A nanobody against a Micromonospora CBM2 domain-containing protein

The surface this nanobody covers is built mostly from beta strands, with a little adjoining loop, and mixes exposed aromatic rings with threonines and charged side chains. It belongs to a CBM2 domain-containing protein from Micromonospora. All structures and binding outcomes here are computed, and none is measured.

Target sequence: MLPGSPSVPASPRVSTAPPAPPAPPAQPELTGRYRVTSTFSGGFIAEVQVSNESGAGQEWQVRLGFSGGRVTTAWVVNAPQGRLRENDDIYTYSGGADLAPGQSARLMFHVERAETRPAECAVNGVTCGGL

Starting nanobody: QVQLQESGGGLVQAGGSLRLSCAASGHTSSILFMGWFRQAPGKEREFVGAIFWIVNVFSYADSVKDRFTISRDNAKNTVYLEMNNLKPEDTAVYYCAALVKKVSNMFDPNDYDYWGQGTQVTVSS

Predicted starting complex, target first:
């Protein structure tokens, strides 16, 4: 008499769906929402709205990538200006000041010669919504 | 090369208004941003505002928001700074600047490639 096969997933083993190493943001409650605000010949302007939904002030950084195109400049509406940098066609914007709890910042980008959907958009390592 | 010439500075009473002009000439098709900066005696040059040359998108320093307006005359390659409700702390040399380089920060004077000679604005009490 064979015992019935035990259920293979006695516990969900890490071998079936190992988690990626946790991104080390100080608070995982930053969210970003991407949208295109304007289009015109040769390019577009997009927005990432960064929101701090945590109870603590947060440094914030937006990471963007576009296939075949480039970000030329970025600026923030109604928040201190940060700094845009480029490395190997990946763009990183570092906020000029921490976001206080419940605050948001609207980060605007001018993008040339790309599809409007970015290849990569993340805020403190968390993928943007609105894609 | 791009050449920039400011005009319109002068002496004005507190609460008054003044309109500065910046005429651009030369290789103007390469301009990404036109910016206004100012420098008071003993202070570093600071951002006032900028216009994104291709479209009508503007950014302003918090200290001048709602009092200063940037506009553009496309036919003349000229950018204006309309300054209203002027205060003594607005006294400075005002500079027009053009930014042509890629991957740039419009608020950072070190990223601007071409500069005018400046025009003095003096606001008396």
């Amino acid at each position: 008499m064979l015992p019935g096969s035990p259920s293979v997933p006695a516990s969900p083993r890490v071998s079936t769906a190992p988690p990626a190493p946790p991104a080390p943001p100080a608070q995982p409650e930053l969210t970003g929402r991407y949208r295109v605000t304007s289009t015109f010949s040769g390019g577009f302007i997009a927005e990432v709205q960064v929101s701090n939904e945590s109870g603590a002030g947060q440094e914030w950084q937006v990471r963007l990538g576009f296939s075949g195109g480039r970000v030329t400049t970025a600026w923030v509406v109604n928040a201190p200006q940060g700094r845009l940098r480029e490395n190997d066609d990946i763009y990183t914007y570092s906020g000029g000041a921490d976001l206080a709890p419940g605050q948001s910042a609207r980060l605007m980008f001018h993008v040339e010669r790309a599809e409007t959907r970015p290849a990569e958009c993340a805020v403190n390592g968390v993928t943007c919504g609105g894609l | 090369q791009v050449q920039l010439q400011e005009s319109g500075g002068g002496l004005v009473q507190a609460g008054g208004s003044l309109r500065l002009s910046c005429a651009a000439s030369g290789h103007t098709s390469s301009i990404l941003f036109m910016g206004w900066f100012r420098q008071a005696p003993g202070k570093e040059r600071e951002f006032v505002g900028a216009i994104f040359w291709i479209v009508n998108v503007f950014s302003y320093a918090d200290s001048v928001k709602d009092r200063f307006t940037i506009s553009r005359d496309n036919a003349k390659n000229t950018v204006y700074l309309e300054m209203n409700n002027l205060k003594p702390e607005d006294t400075a040399v005002y500079y027009c600047a053009a930014l042509v380089k890629k991957v740039s920060n419009m608020f950072d004077p070190n990223d601007y490639d071409y500069w005018g000679q400046g025009t003095q604005v003096t606001v008396s009490s």

Numbering runs sequentially along each chain, without an antibody scheme. At the outset, the binder's CDR1 touches the target's Thr73, its CDR2 covers the target's Phe40, Ile45 and Trp75, and its CDR3 runs beside the strand carrying Thr72. Each design is made from, and compared with, the baseline, meaning the best design so far.

Q: Does the V57Y variant retain less predicted affinity than the starting design?

A: No, it holds more, and becomes the baseline. In CDR2, Val57 rests against the target's Trp75. Tyrosine keeps that contact and reaches Val77, while the binder's Val55 picks up the target's Ile45. The broad ring probably covers this nonpolar patch more fully.

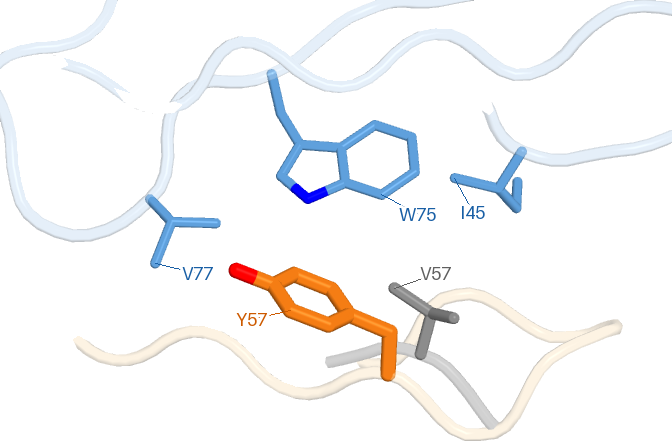
V57Y beside the target's Ile45, Trp75 and Val77, with the old side chain gray, the new one orange and target residues blue. In every panel, a dashed line is a polar contact in that particular model; the text counts only contacts that most of the models share.

Q: Does V103H strengthen predicted binding?

A: No, binding gets much weaker. Val103 in CDR3 hydrogen-bonds backbone to backbone with the target's Thr72 and leans on Glu86. With histidine, no reliable complex emerges, perhaps because a polar ring fits this spot poorly.

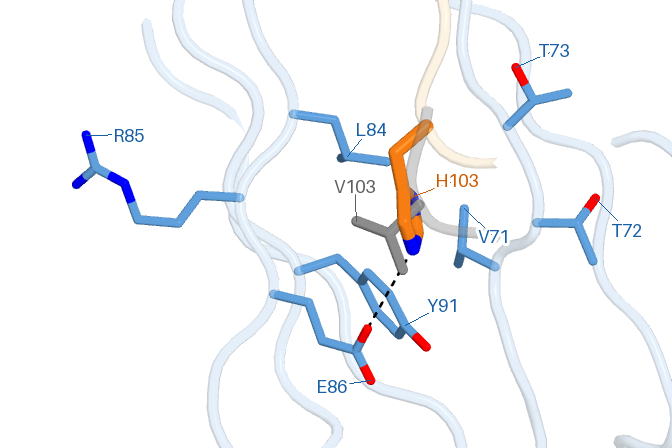
V103H among the target's Thr72, Leu84, Glu86 and Tyr91.

Q: Verdict on V103G?

A: Strongly detrimental in the prediction, with no dependable placement of the binder. Glycine could still bond to the target's Thr72, but it has no side chain to lay against Glu86 and likely loosens the loop.

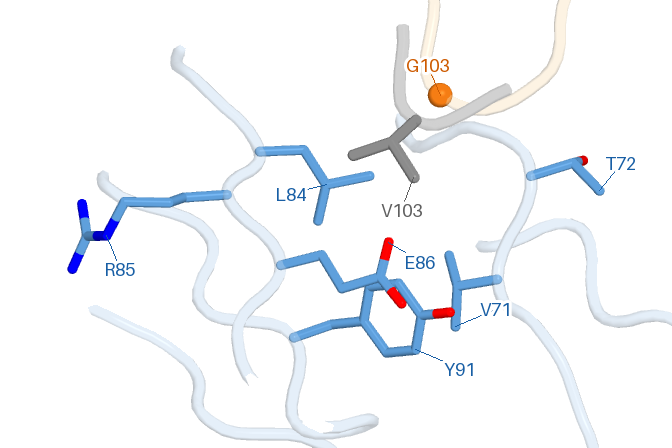
V103G near the target's Thr72, Leu84 and Glu86.

Q: Should N105Q with F107R be considered a downgrade?

A: No, it is a predicted upgrade and the new baseline. Both positions lie in CDR3. Like asparagine, Gln105 touches the target's Arg83 and hydrogen-bonds to the Leu84 backbone, but it also packs against Leu84. Arg107 keeps phenylalanine's contact with the target's Gln81 and adds Trp75, a ring that can suit a positive side chain. The binder shifts, moving its Tyr57 off Val77 and onto Ser38, Phe40 and Ile45, while Ile54 and Val55 give up some packing. Neither substitution can be credited alone.

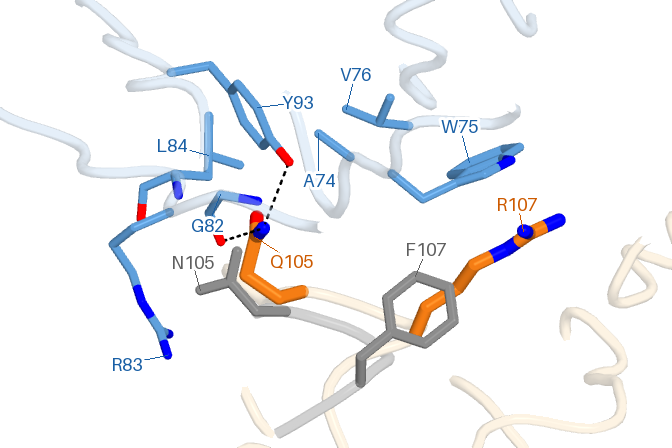
N105Q and F107R beside the target's Trp75, Arg83 and Leu84.

Q: Does F52E with Y57I strengthen or weaken the modelled complex?

A: It weakens it greatly. These two CDR2 rings together cover the target's Ser38, Phe40, Ile45, Thr73, Trp75 and His110. The variant binds in a different orientation, with Glu52 hydrogen-bonding to Trp75 and the Asn78 backbone, and both new residues touching Val77. Those bonds apparently cannot replace the aromatic packing.

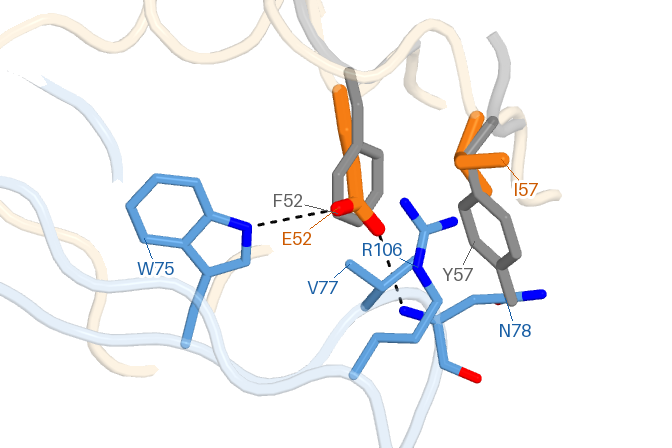
F52E and Y57I near the target's Trp75, Val77 and Asn78, with the old binder laid onto the new pose.

Q: Does the K102S variant retain less predicted affinity than the baseline?

A: Yes, far less, and its position on the target becomes uncertain. Lys102 in CDR3 lies close to the target's Arg70, so removing its positive charge might be expected to ease repulsion. The contacts do not explain the loss.

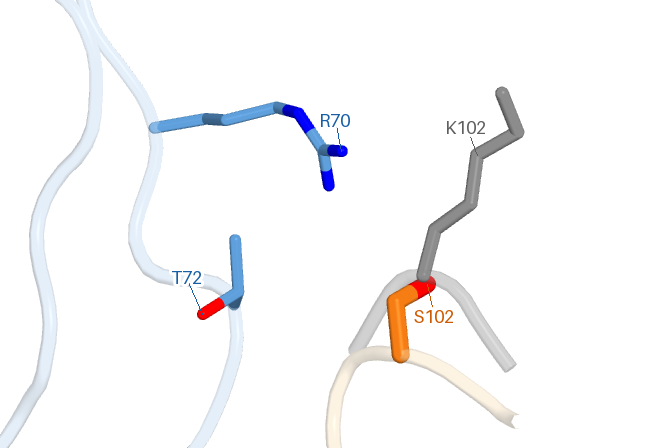
K102S next to the target's Arg70 and Thr72.

Q: Does V103E improve computed binding?

A: No, it falls sharply, leaving no trustworthy structure. In this baseline the binder's Val103 packs against the target's Leu84. Glutamate would bring a charge to that nonpolar contact, near the like-charged Glu86.

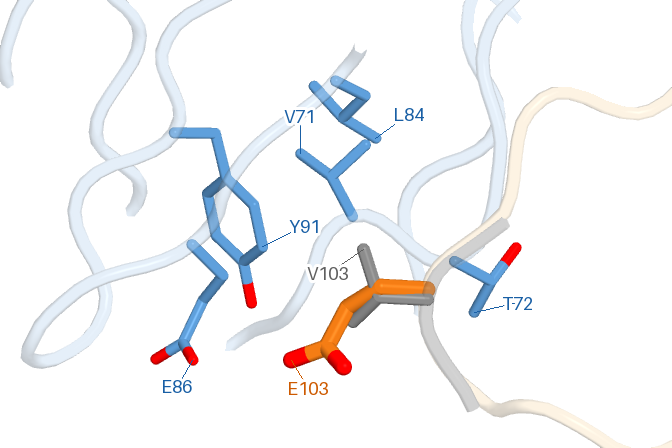
V103E, laid onto the earlier design's pose, near the target's Leu84, Glu86 and Tyr91.

Q: Verdict on S104F?

A: Detrimental, the prediction says. Ser104 in CDR3 pairs its backbone with the target's Thr72 and Ala74 and also hydrogen-bonds to Thr73. Phenylalanine trades these bonds for packing on Thr73 and Trp75. The binder shifts, and its Phe33 moves from Thr73 to Trp75. A small polar residue seems to suit this strand edge better.

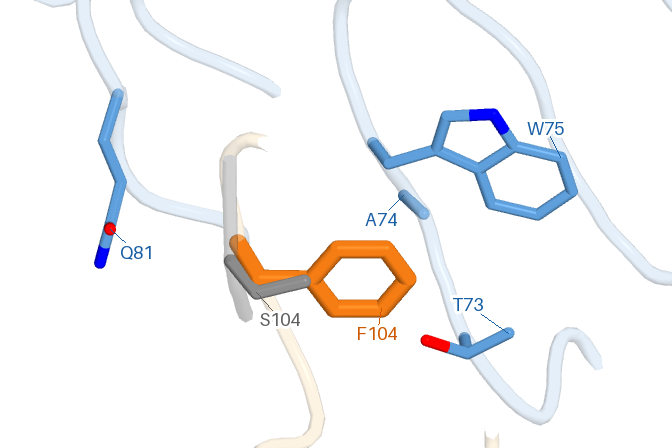
S104F by the target's Thr73, Ala74 and Trp75, with the old binder laid onto the new pose.

Q: Is Y57V a downgrade from the baseline?

A: Yes, a steep predicted downgrade, with no convincing complex. The binder's Tyr57 spans the target's Ser38, Phe40, Ile45 and Trp75, which valine is probably too short to do. The starting design tolerates valine here, so the shifted interface seems to depend more on the ring.

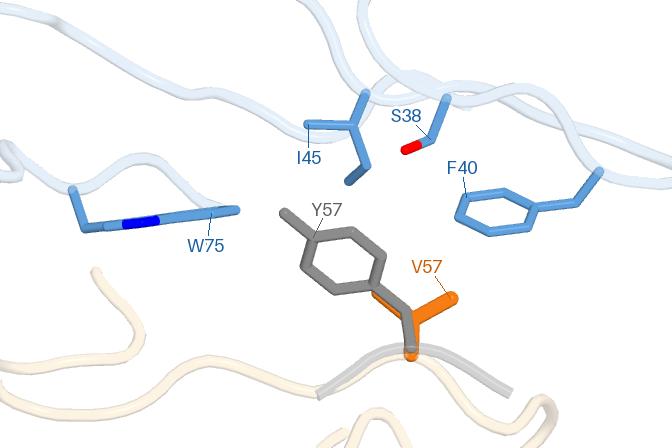
Y57V, laid onto the earlier design's pose, facing the target's Ser38, Phe40, Ile45 and Trp75.

Q: Does K102W strengthen or weaken the predicted complex?

A: It weakens it severely, and no clear binding mode remains. Tryptophan also removes the binder's charge near the target's Arg70, yet fails as serine does, so side-chain size alone is an unlikely explanation.

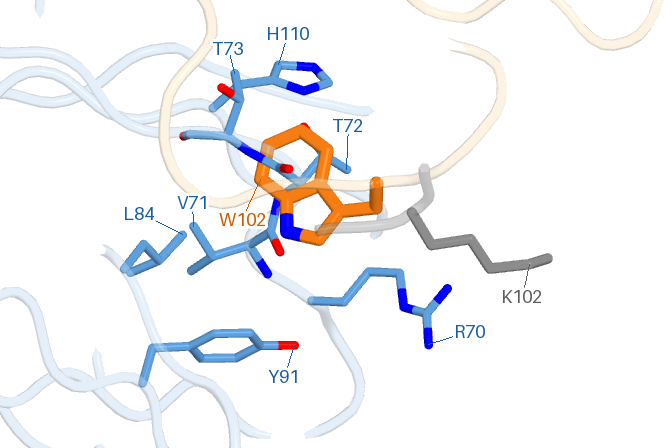
K102W, laid onto the earlier design's pose, near the target's Arg70, Thr72 and His110.

Q: Does the variant with V103K and Q105M lose predicted affinity?

A: Yes, a great deal, and it cannot be placed reliably. Both original binder residues contact the target's Leu84. Lysine brings a charge there, and methionine lacks the amide likely needed to bond to the Leu84 backbone. Either could be responsible.

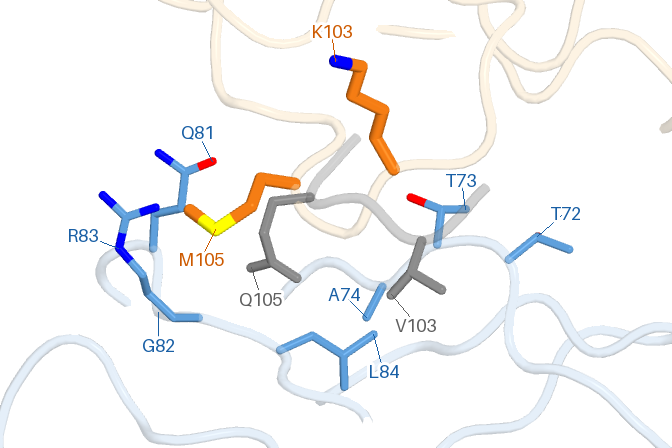
V103K and Q105M near the target's Thr72, Arg83 and Leu84.

Q: Does R107M with D111V strengthen modelled binding?

A: No, binding gets far weaker, with no credible arrangement. In CDR3, Arg107 lies against the target's Trp75 and Gln81, and Asp111 forms a salt bridge with the target's Arg83. Both charges vanish together, so their roles cannot be separated.

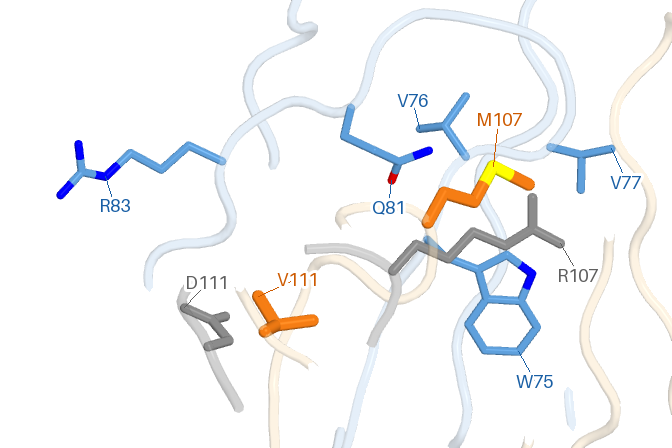
R107M and D111V beside the target's Trp75, Gln81 and Arg83.

Q: Verdict on F33S?

A: Heavily detrimental by prediction, and the binder finds no secure position. Phe33 in CDR1 packs on the target's Thr73. Serine probably leaves a gap there, and may also deprive the neighbouring binder loops of support.

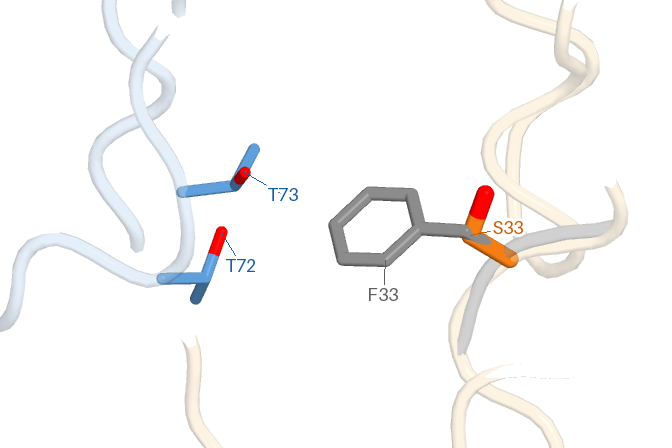
F33S, laid onto the earlier design's pose, opposite the target's Thr72 and Thr73.

Q: Would V55T with Q105E count as a downgrade?

A: Yes, a large predicted one, without a reliable structure. Threonine adds a hydroxyl where Val55 in CDR2 meets the target's Phe40. Glutamate at binder position 105 cannot donate a side-chain hydrogen bond to the target's Leu84 backbone. Either change may contribute.

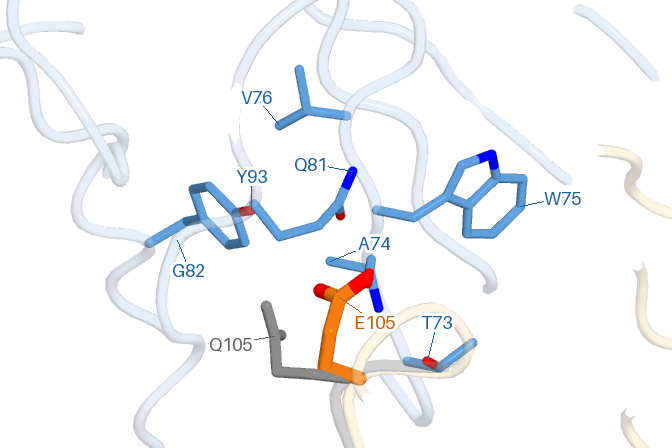
Q105E, laid onto the earlier design's pose, near the target's Ala74, Trp75 and Gln81.

Q: Does K102Y with R107E strengthen or weaken the computed complex?

A: It weakens it drastically, leaving the binding mode unresolved. The binder again loses its lysine near the target's Arg70, and an acid replaces the arginine lying on the target's Trp75. Since other replacements of Lys102 fail alone, the glutamate need not be the cause.

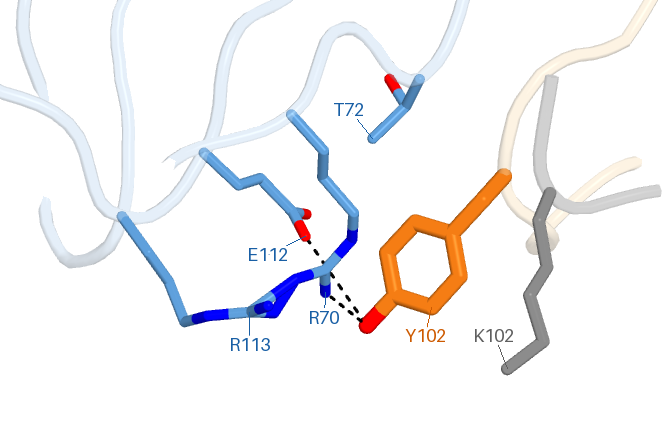
K102Y near the target's Arg70, Thr72, Glu112 and Arg113.

Q: Does the variant with R107K and D111E retain less predicted affinity?

A: Yes, much less, with no well-defined complex. Both binder charges survive, but lysine lacks arginine's flat end group for lying on the target's Trp75, and glutamate lengthens the partner of the target's Arg83. Shape appears to matter at one or both positions.

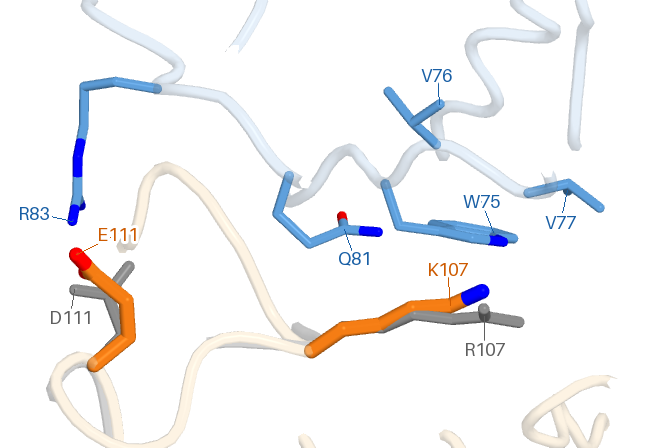
R107K and D111E, laid onto the earlier design's pose, by the target's Trp75, Gln81 and Arg83.

Q: Does V55I strengthen predicted binding?

A: Yes, greatly, and this design becomes the baseline. Isoleucine keeps valine's contact with the target's Phe40, and its extra carbon plausibly improves the fit. Elsewhere, the binder's Phe52 leaves Thr73 and Trp75 and gains Phe40, its Phe33 reaches Trp75, and its Tyr57 releases Ser38. Its Val103 also regains the backbone bond to Thr72, so the benefit may be spread across the interface.

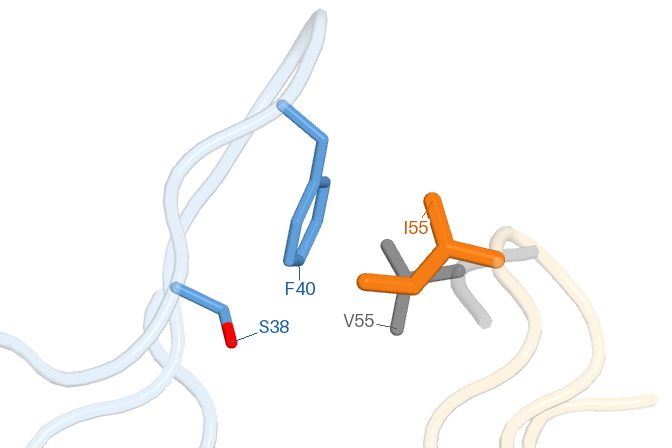
V55I beside the target's Ser38 and Phe40, with the old binder laid onto the new pose.

Q: Verdict on S104A?

A: Strongly detrimental in the model. Alanine keeps the backbone pairing with the target's Ala74 but loses serine's bonds to Thr72 and Thr73. The binder's Met106 also loses its backbone bonds to that strand, and Arg107 leaves Trp75. Since both alanine and phenylalanine do worse, the serine hydroxyl probably helps align CDR3.

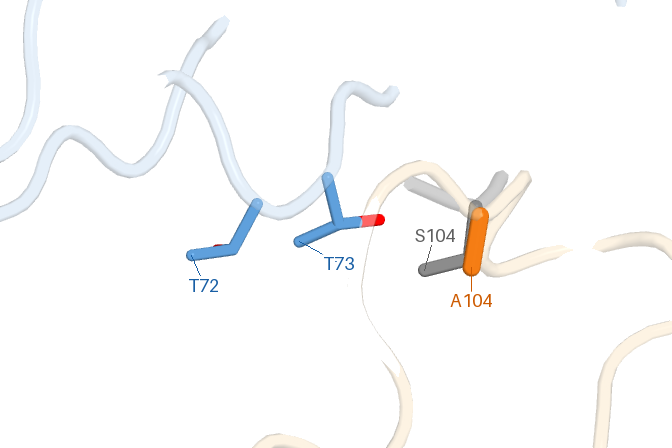
S104A beside the target's Thr72 and Thr73.

The best design overall carries V55I, V57Y, N105Q and F107R. It is predicted to bind far better than the start, with a confidently modelled interface.

Final nanobody: QVQLQESGGGLVQAGGSLRLSCAASGHTSSILFMGWFRQAPGKEREFVGAIFWIINYFSYADSVKDRFTISRDNAKNTVYLEMNNLKPEDTAVYYCAALVKKVSQMRDPNDYDYWGQGTQVTVSS

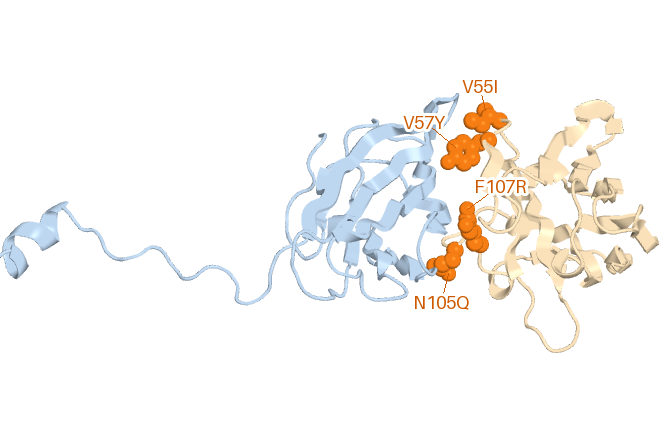
The final complex, with the target pale blue, the binder pale orange and side chains that differ from the start as orange spheres.

For this target, the predictions favor a CDR3 that pairs its backbone with the strand from Thr72 to Ala74, using compact, nonpolar Val103, hydroxyl-bearing Ser104 and Met106. Beside these, the binder's Gln105 bonds to the target's Leu84 backbone and Arg107 lies on Trp75, a pair favored together, while Lys101 forms a salt bridge with the target's Glu112. The target's Phe40, Ile45 and Trp75 call for broad hydrophobic cover, supplied by rings at binder positions 33, 52 and 57 and isoleucines at 54 and 55.

The predictions argue against shrinking those rings, putting charge, a polar ring or glycine at 103, removing the hydroxyl at 104, or altering Arg107 and Asp111 together. They also favor keeping Lys102, despite its like-charged neighbour on the target.